Q: The target is a GIY-YIG domain-containing protein from Alphaproteobacteria, possibly just one domain of it: MLLAGGFEHTADWVLVSGDLRPSEVLPKRRGVYAFMKDDDALYVGVATMGLAKRLYFYGRPGVTQRTSQRIGAALKAELEAGATIRIFTASPPDLEWNGLPVAGDAGLELGLIQTFRPPWNLRSSKAASSPGSL

The starting design is a 74-residue minibinder: NDLPYPEMVALYDATYDASKEARRQIATGAASPAVAAEMRALLARIDYLRAGDVDTDYEELRRLLRRLRRAIRQ

Predicted starting complex, target first:
């Protein structure tokens, strides 16, 4: 469970006059986020630009921000269908391996995608669909 | 160049709305060719700044927004 792993439930996705927005002010620091529907992780991402800024763009993506457009549309569809989608975040420290830097948030994002296989993470969620991996 | 969250949202909302209107004018032919070329250059820079890292140059973004709004009013 993400809570046991040090994630916090920081906000919900909400529609405010039809606009997708977080329900609470998010931290400006960088970190990892997960969009949870009940106990299911629908999407996991890393916010190198900062959690507040990255999550803003899911509601108002630029025309070239294709991932933000796709995930923002999926979030809106779930909310319009009456789902509750929670935002969980964590800001793990960076690590080292033999004195070499390891980005804690990027590593955590990858580990969570591989473990939970969220359906909206297309590259990681498609690993099980490889024809030869049955 | 740090902004409180509500001011950041207001600036990004304003640039989103102006960008949408500029793209509409380009697509419909409402902007002259010279104005459309300027709009495209401004939009490219705005898109770059929105996709940047955590240290967005908000003063440049404000300047770009003013120029884009002026072009829209042509």
């Amino acid at each position: 469970m993400l809570l046991a792993g040090g994630f916090e439930h920081t906000a919900d996705w909400v529609l405010v006059s039809g606009d997708l927005r977080p329900s609470e002010v998010l931290p400006k620091r960088r970190g990892v986020y997960a969009f949870m529907k009940d106990d299911d992780a629908l999407y996991v991402g890393v916010a190198t630009m900062g959690l507040a800024k990255r999550l803003y763009f899911y509601g108002r993506p630029g025309v070239t921000q294709r991932t933000s457009q796709r995930i923002g549309a999926a979030l809106k569809a779930e909310l319009e269908a009456g789902a509750t989608i929670r935002i969980f975040t964590a800001s793990p420290p960076d690590l080292e391996w033999n004195g070499l830097p390891v980005a804690g948030d990027a590593g955590l994002e990858l580990g969570l995608i591989q473990t939970f296989r969220p359906p909206w993470n297309l590259r990681s969620s498609k690993a099980a669909s490889s024809p030869g991996s049955l | 160049n740090d902004l409180p969250y509500p001011e950041m949202v207001a600036l990004y909302d304003a640039t989103y709305d102006a960008s949408k209107e500029a793209r509409r004018q380009i697509a419909t032919g409402a902007a002259s060719p010279a104005v459309a070329a300027e709009m495209r250059a401004l939009l490219a820079r705005i898109d770059y700044l929105r996709a940047g890292d955590v240290d967005t140059d908000y003063e440049e973004l404000r300047r770009l927004l003013r120029r884009l709004r002026r072009a829209i009013r042509q």

Where do they meet?

A: All structures and binding effects here are predicted, not measured. The site centres on the target's helical A52, K53, Y56 and F57, flanked by R21, K28 and R60. The binder's first helix lays Y5, V9, Y12 and Y16 across this surface, while its D13 and D17 form salt bridges with the arginines. Its N-terminal loop reaches target K28, and its second helix and the following loop meet target M49, K53 and F57.

Q: The first variant combines P4S and G52S. Binder P4 only grazes target K28, and binder G52 grazes target M49 and K53. Does the pair improve binding, or is it a liability?

A: It improves predicted binding and becomes the current lead. S4 still just brushes K28, while S52 makes a backbone hydrogen bond to K53. Binder M8 now rests on K53, and binder D53 trades its bond to K53 for one to target T48, though binder V54 leaves M49. The loop may settle more favorably, but neither swap can be credited alone.

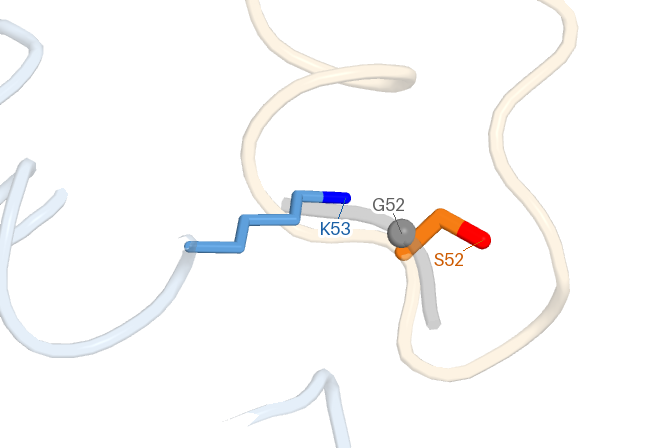
G52S beside target K53, with the old side chain gray, the new one orange and target residues blue. Throughout, dashed lines are the polar contacts of just the one model drawn; the text goes by what most predictions agree on, which may be fewer bonds.

Q: Binder A51, in the second helix, hardly meets target M49. What happens to binding with A51Y?

A: Predicted binding deteriorates, so the swap is dropped. The tyrosine hydrogen-bonds to target T64 and lies against Q65 and L134, and binder D47 also bonds to T64. These additions don't explain the loss; perhaps accommodating the ring strains the fit.

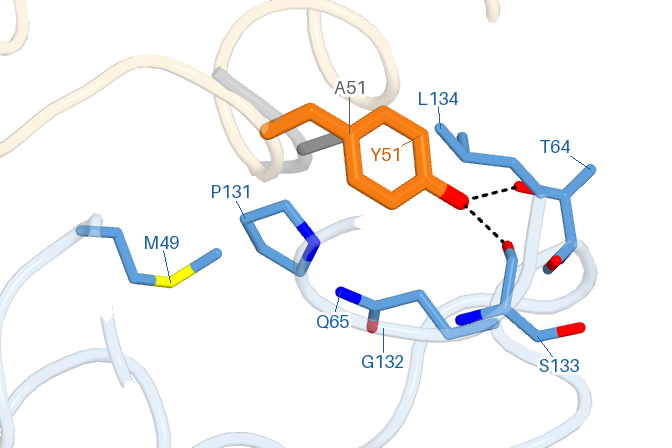
A51Y with target M49, T64, Q65 and L134.

Q: Binder Y12, in the first helix, rests on target Y56 and F57. True or false: Y12F makes a weaker binder.

A: False, it is predicted to be stronger, and it joins the current lead. F12 keeps both contacts, adds packing against target K53 and makes a backbone hydrogen bond to Y56. A ring without a hydroxyl probably suits this patch of aromatics and lysine carbons better.

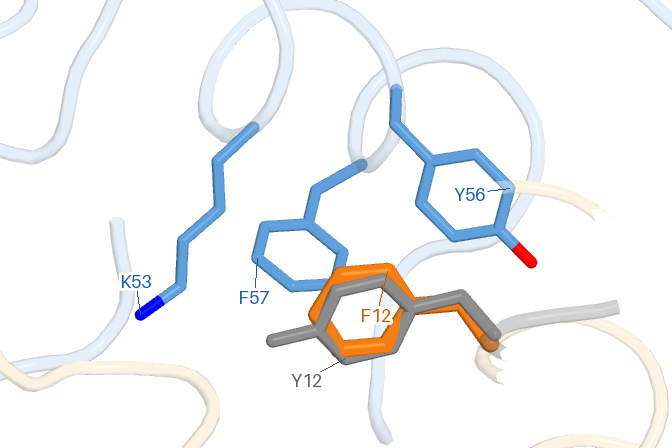
Y12F with target K53, Y56 and F57.

Q: Binder R50, ending the second helix with A51, lies on target F57 and hydrogen-bonds to K53, Q65 and the backbone of R60. How does R50M affect affinity?

A: Predicted affinity increases, and M50 is carried forward. It keeps the F57 packing and the backbone bond to K53 but gives up the other bonds. Binder V9 also eases off target Y56, and F12 off F57. Methionine may win by covering F57 without bringing positive charge close to K53 and R60.

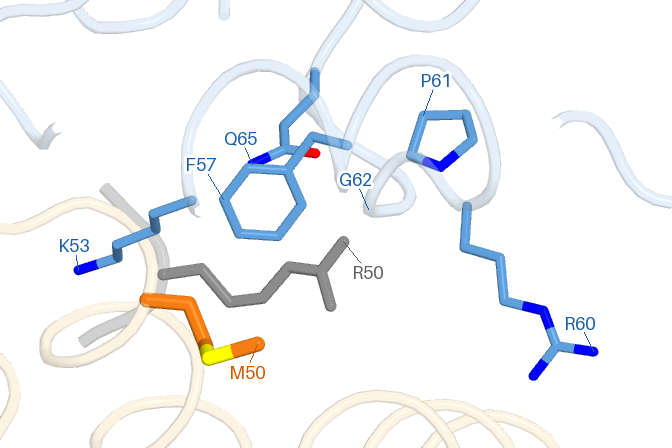
R50M with target K53, F57, R60 and Q65.

Q: Binder F12 now sits against target K53 and Y56, with a backbone bond to Y56. Is the F12W variant going to bind worse?

A: Yes, much worse in the prediction, so F12 stays. Tryptophan keeps those contacts and reaches target A52, but binder M8 shifts from A52 to K28, and binder D53 stops packing on T48. The larger ring seems to crowd its neighbor out.

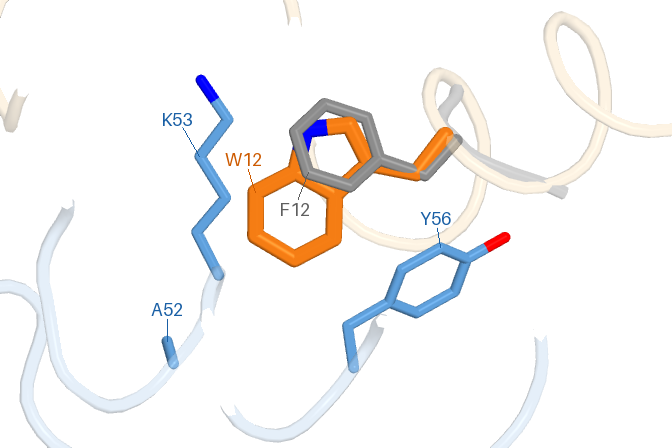
F12W with target A52, K53 and Y56.

Q: In the current lead, binder A51 lightly brushes target M49, K53 and L134. Does A51Y strengthen or weaken the complex in this setting?

A: It greatly weakens the modelled complex and is set aside. The ring now lies against target F57, P61, G62 and Q65 and bonds to the R60 backbone, while binder V54 gains a backbone bond to K53. Again, the contacts don't account for the loss.

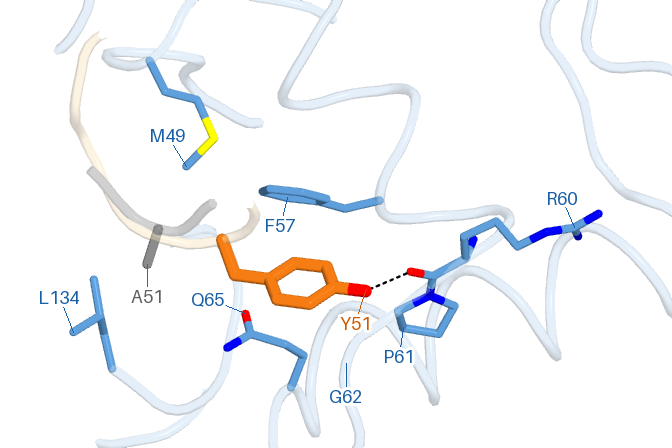
A51Y with target F57, R60, P61, G62 and Q65.

Q: Suppose A51Y comes with S32G. Binder S32 is a loop residue with no lasting target contact, and A51 makes only those light touches. Is the pair an improvement or a liability?

A: A predicted liability, so the current lead stands. G32 stays clear of the target, and Y51 takes the same place by F57 and P61. Binder V9 regains Y56 and V54 bonds to K53, but M50 loses its K53 bond. The drop is smaller than with A51Y alone, for no evident reason at G32.

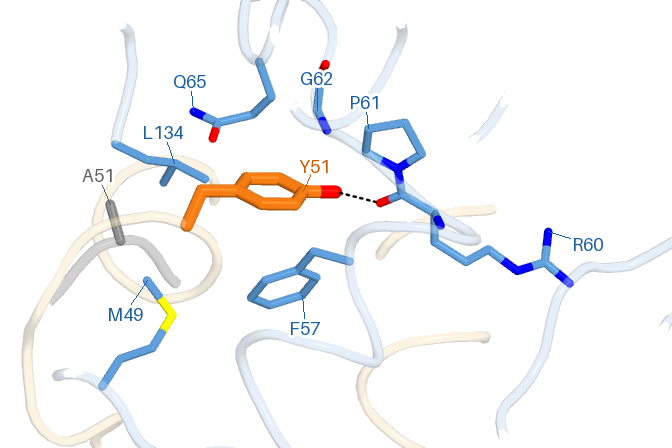
A51Y in the variant with S32G, near target F57, R60, P61 and Q65.

Q: Back at binder F12, which lies on target K53 and Y56, what happens to binding with F12L?

A: Binding is expected to deteriorate, and F12 is retained. Leucine keeps the packing and backbone bond with Y56 but loses K53, which binder M8 picks up. Phenylalanine appears to be the best fit tried: broader than leucine, smaller than tryptophan and less polar than tyrosine.

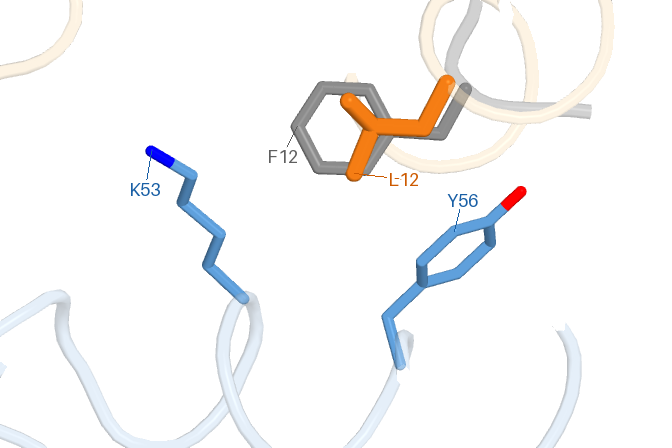
F12L with target K53 and Y56.

Q: Binder V9, in the first helix, just skims target R21 and Y56. True or false: V9A weakens binding.

A: True, the prediction is far weaker, and V9 stays. No reliable bound arrangement emerges, so there are no new contacts to describe. Such light touches hardly explain this, though valine may fill space that supports the neighboring interactions.

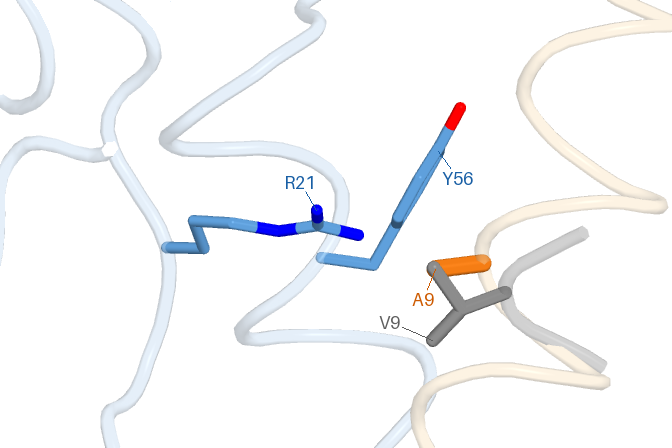
V9A with target R21 and Y56.

Q: Binder D13 forms salt bridges with target R21 and R60 and hydrogen-bonds to Y56. What does D13Q do to affinity?

A: Predicted affinity falls sharply, and the swap is rejected. The binder can no longer be placed with confidence. Glutamine can hydrogen-bond, but it is longer and neutral, so it probably cannot replace a compact negative charge between the arginines.

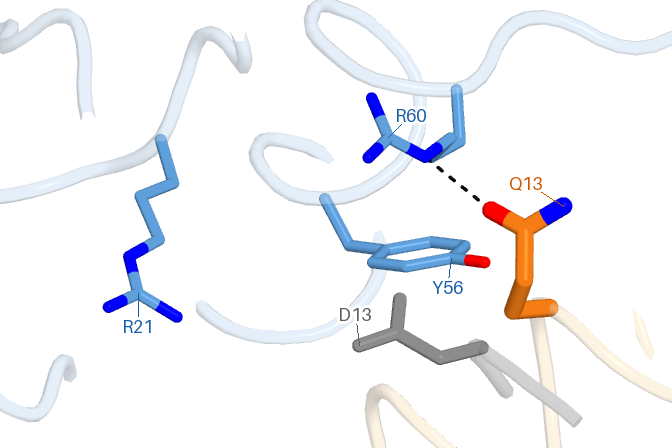
D13Q with target R21, Y56 and R60.

Q: Binder L49, in the second helix, makes a backbone hydrogen bond to target K53. Will L49Q bind worse?

A: Yes, it is predicted to, so L49 remains. Q49 only grazes K53, binder M50 and S52 lose their bonds to it too, and binder D53 loses its bond to T48. New contacts from M8 to K53, F12 to F57 and M50 to Q65 evidently don't compensate. Leucine may hold the helix end in shape around the lysine.

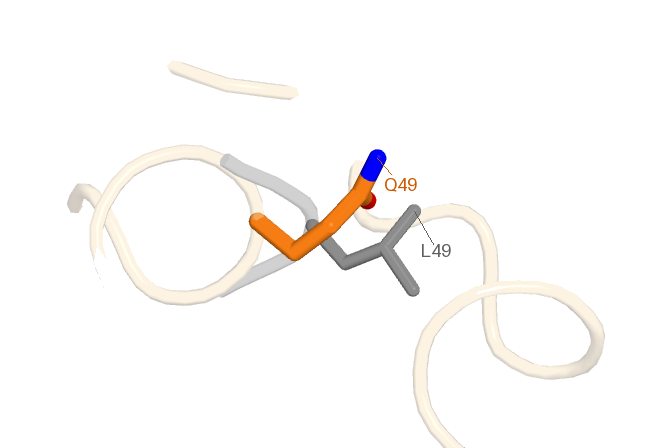
L49Q, with no target residue close enough to be drawn.

Q: Binder R23, in the first helix, leans on target V63, and binder T56, in a loop, hydrogen-bonds to target K53. Do R23I and T56D together strengthen or weaken the complex?

A: They weaken it greatly in the prediction, and neither is kept. I23 scarcely reaches V63. D56 packs against K53 and forms a salt bridge with it, and M8 also meets K53, but L49 loses its bond there and binder D53 its packing on T48. Either swap could be responsible; the new salt bridge does not rescue the pair.

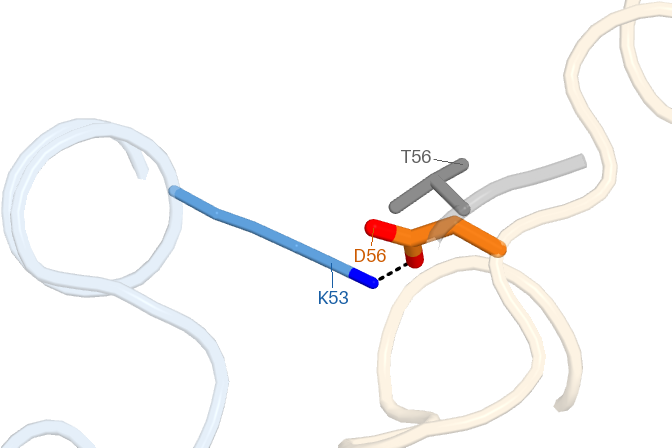
T56D with target K53.

Q: Now take A51Y with D55E. Binder A51 brushes target M49, K53 and L134, while binder D55, in the loop, has no steady partner. Does this help or hurt?

A: It hurts predicted binding, leaving the current lead unchanged. E55 finds no partner either, and Y51 again lies by F57 and P61 and bonds to the R60 backbone. Binder M8 and V54 gain contact with K53, while M50 and S52 lose their bonds to it. Every variant with Y51 has lost ground, suggesting its bulk fits poorly here.

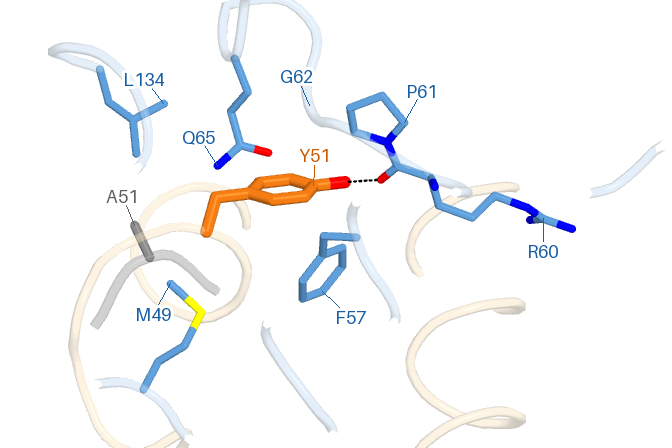
A51Y in the variant with D55E, near target F57, R60, P61 and Q65.

Q: Binder Y16, in the first helix, lies against target R60. What happens to binding with Y16R?

A: Predicted binding deteriorates badly, with no dependable pose, so Y16 stays. An aromatic ring is a good partner for arginine's flat, charged end, whereas another arginine would likely repel it.

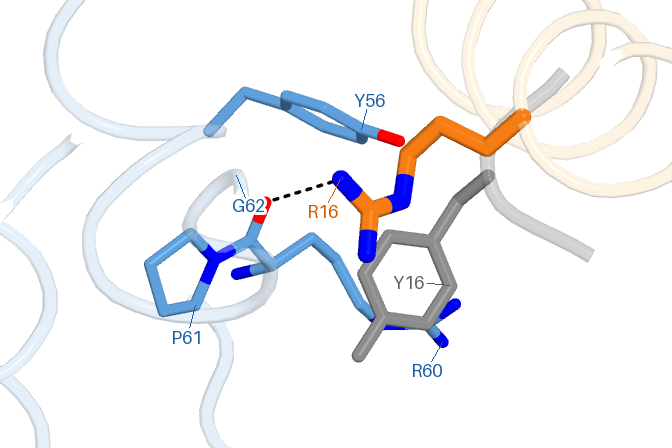
Y16R with target Y56, R60, P61 and G62.

Q: Binder M8, in the same helix, rests on target A52. True or false: M8F makes a weaker binder.

A: True, according to the prediction, and M8 is kept. F8 touches target A52, K53 and Y56, and binder F12 regains F57, so the contacts offer no clear cause. Flexible methionine may simply fit beside F12 more easily than a rigid ring.

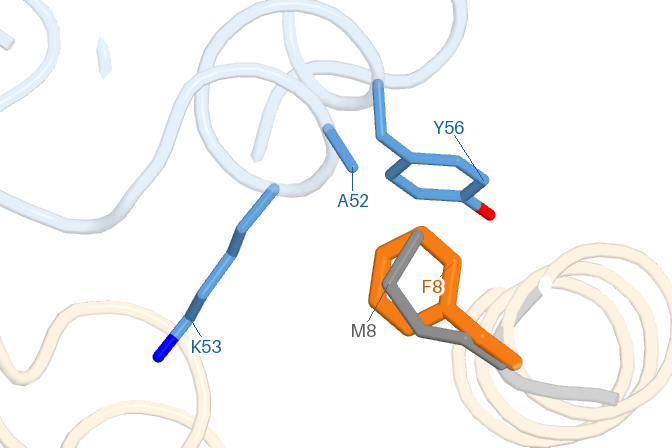
M8F with target A52, K53 and Y56.

Q: Binder D13 ties together target R21, Y56 and R60, and binder Y16 covers R60. How does D13R with Y16A affect affinity?

A: Computed affinity drops steeply, no trustworthy pose is found, and both are discarded. The pair puts positive charge between the target's arginines and removes the ring beside R60. Either could do harm, and their shares can't be separated.

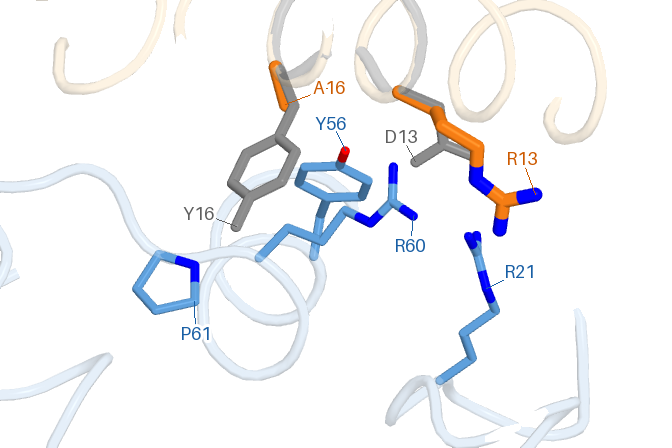
D13R and Y16A, laid onto the earlier design's pose, with target R21, Y56, R60 and P61.

Q: Binder L3, in the N-terminal loop, has a backbone hydrogen bond to target K28. Is L3K going to bind worse?

A: Yes, far worse as modelled, so it is not adopted. K3 holds no stable contact with the target. Repulsion between the lysines may pull the loop away, taking the backbone bond with it.

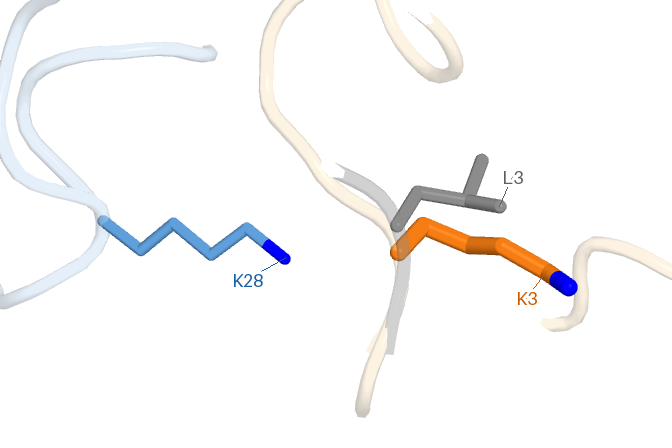
L3K with target K28.

Q: Starting again from L3 and its bond to target K28, does L3F strengthen or weaken the complex?

A: It weakens the predicted complex, though less than lysine does, and L3 stays. The backbone bond survives, so the contacts leave this loss unexplained. Side-chain shape may matter to the loop as well as charge.

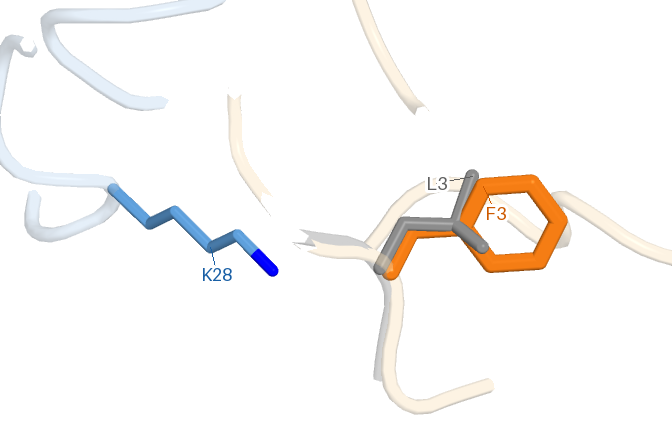
L3F with target K28.

Q: Binder Y5, near the start of the first helix, covers target V25, L26 and A52. Is Y5E an improvement or a liability?

A: A liability in the prediction, so Y5 is retained. Glutamate keeps V25 but moves toward target P27 and K28, bonding to the K28 backbone. Binder P6 meets V25 and V9 meets Y56. These gains probably cannot replace a ring covering the nonpolar L26 and A52.

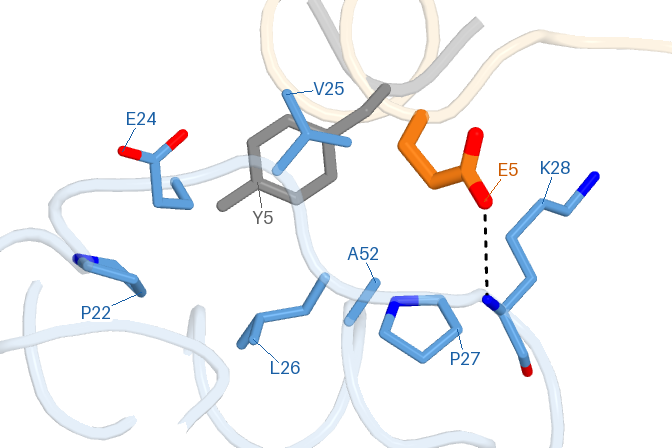
Y5E with target V25, L26, P27, K28 and A52.

Q: Which design comes out best overall?

A: The one carrying P4S, G52S, Y12F and R50M. It is predicted to bind far better than the start, with a confidently modelled interface: NDLSYPEMVALFDATYDASKEARRQIATGAASPAVAAEMRALLARIDYLMASDVDTDYEELRRLLRRLRRAIRQ

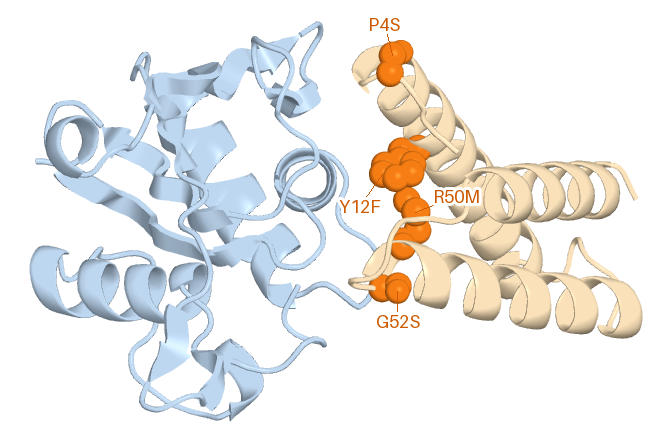
The whole final complex, with the target pale blue, the binder pale orange and side chains that differ from the start as orange spheres.

Q: What does this target want from a binder?

A: The predictions favor a first helix that matches the target's arginines, with aspartate at binder position 13 between R21 and R60, and an aromatic ring at 16 against R60. Binder D17 adds a salt bridge, though it is never varied. Nearby, they favor well-sized, largely nonpolar side chains: tyrosine at 5 over target V25, L26 and A52, methionine at 8, valine at 9, and phenylalanine at 12 against K53 and Y56.

On the second helix, they favor leucine at 49, methionine at 50 against target F57, and a small alanine at 51. Binder L49, M50, S52 and T56 surround target K53 with hydrogen bonds, while L3 holds K28 through a backbone bond.

They disfavor positive charge facing K28, R21 or R60, trimming V9, and extra bulk at binder positions 3, 8, 12 and 51. Added contacts often accompany weaker predicted binding here, so fit and charge look like the better guides.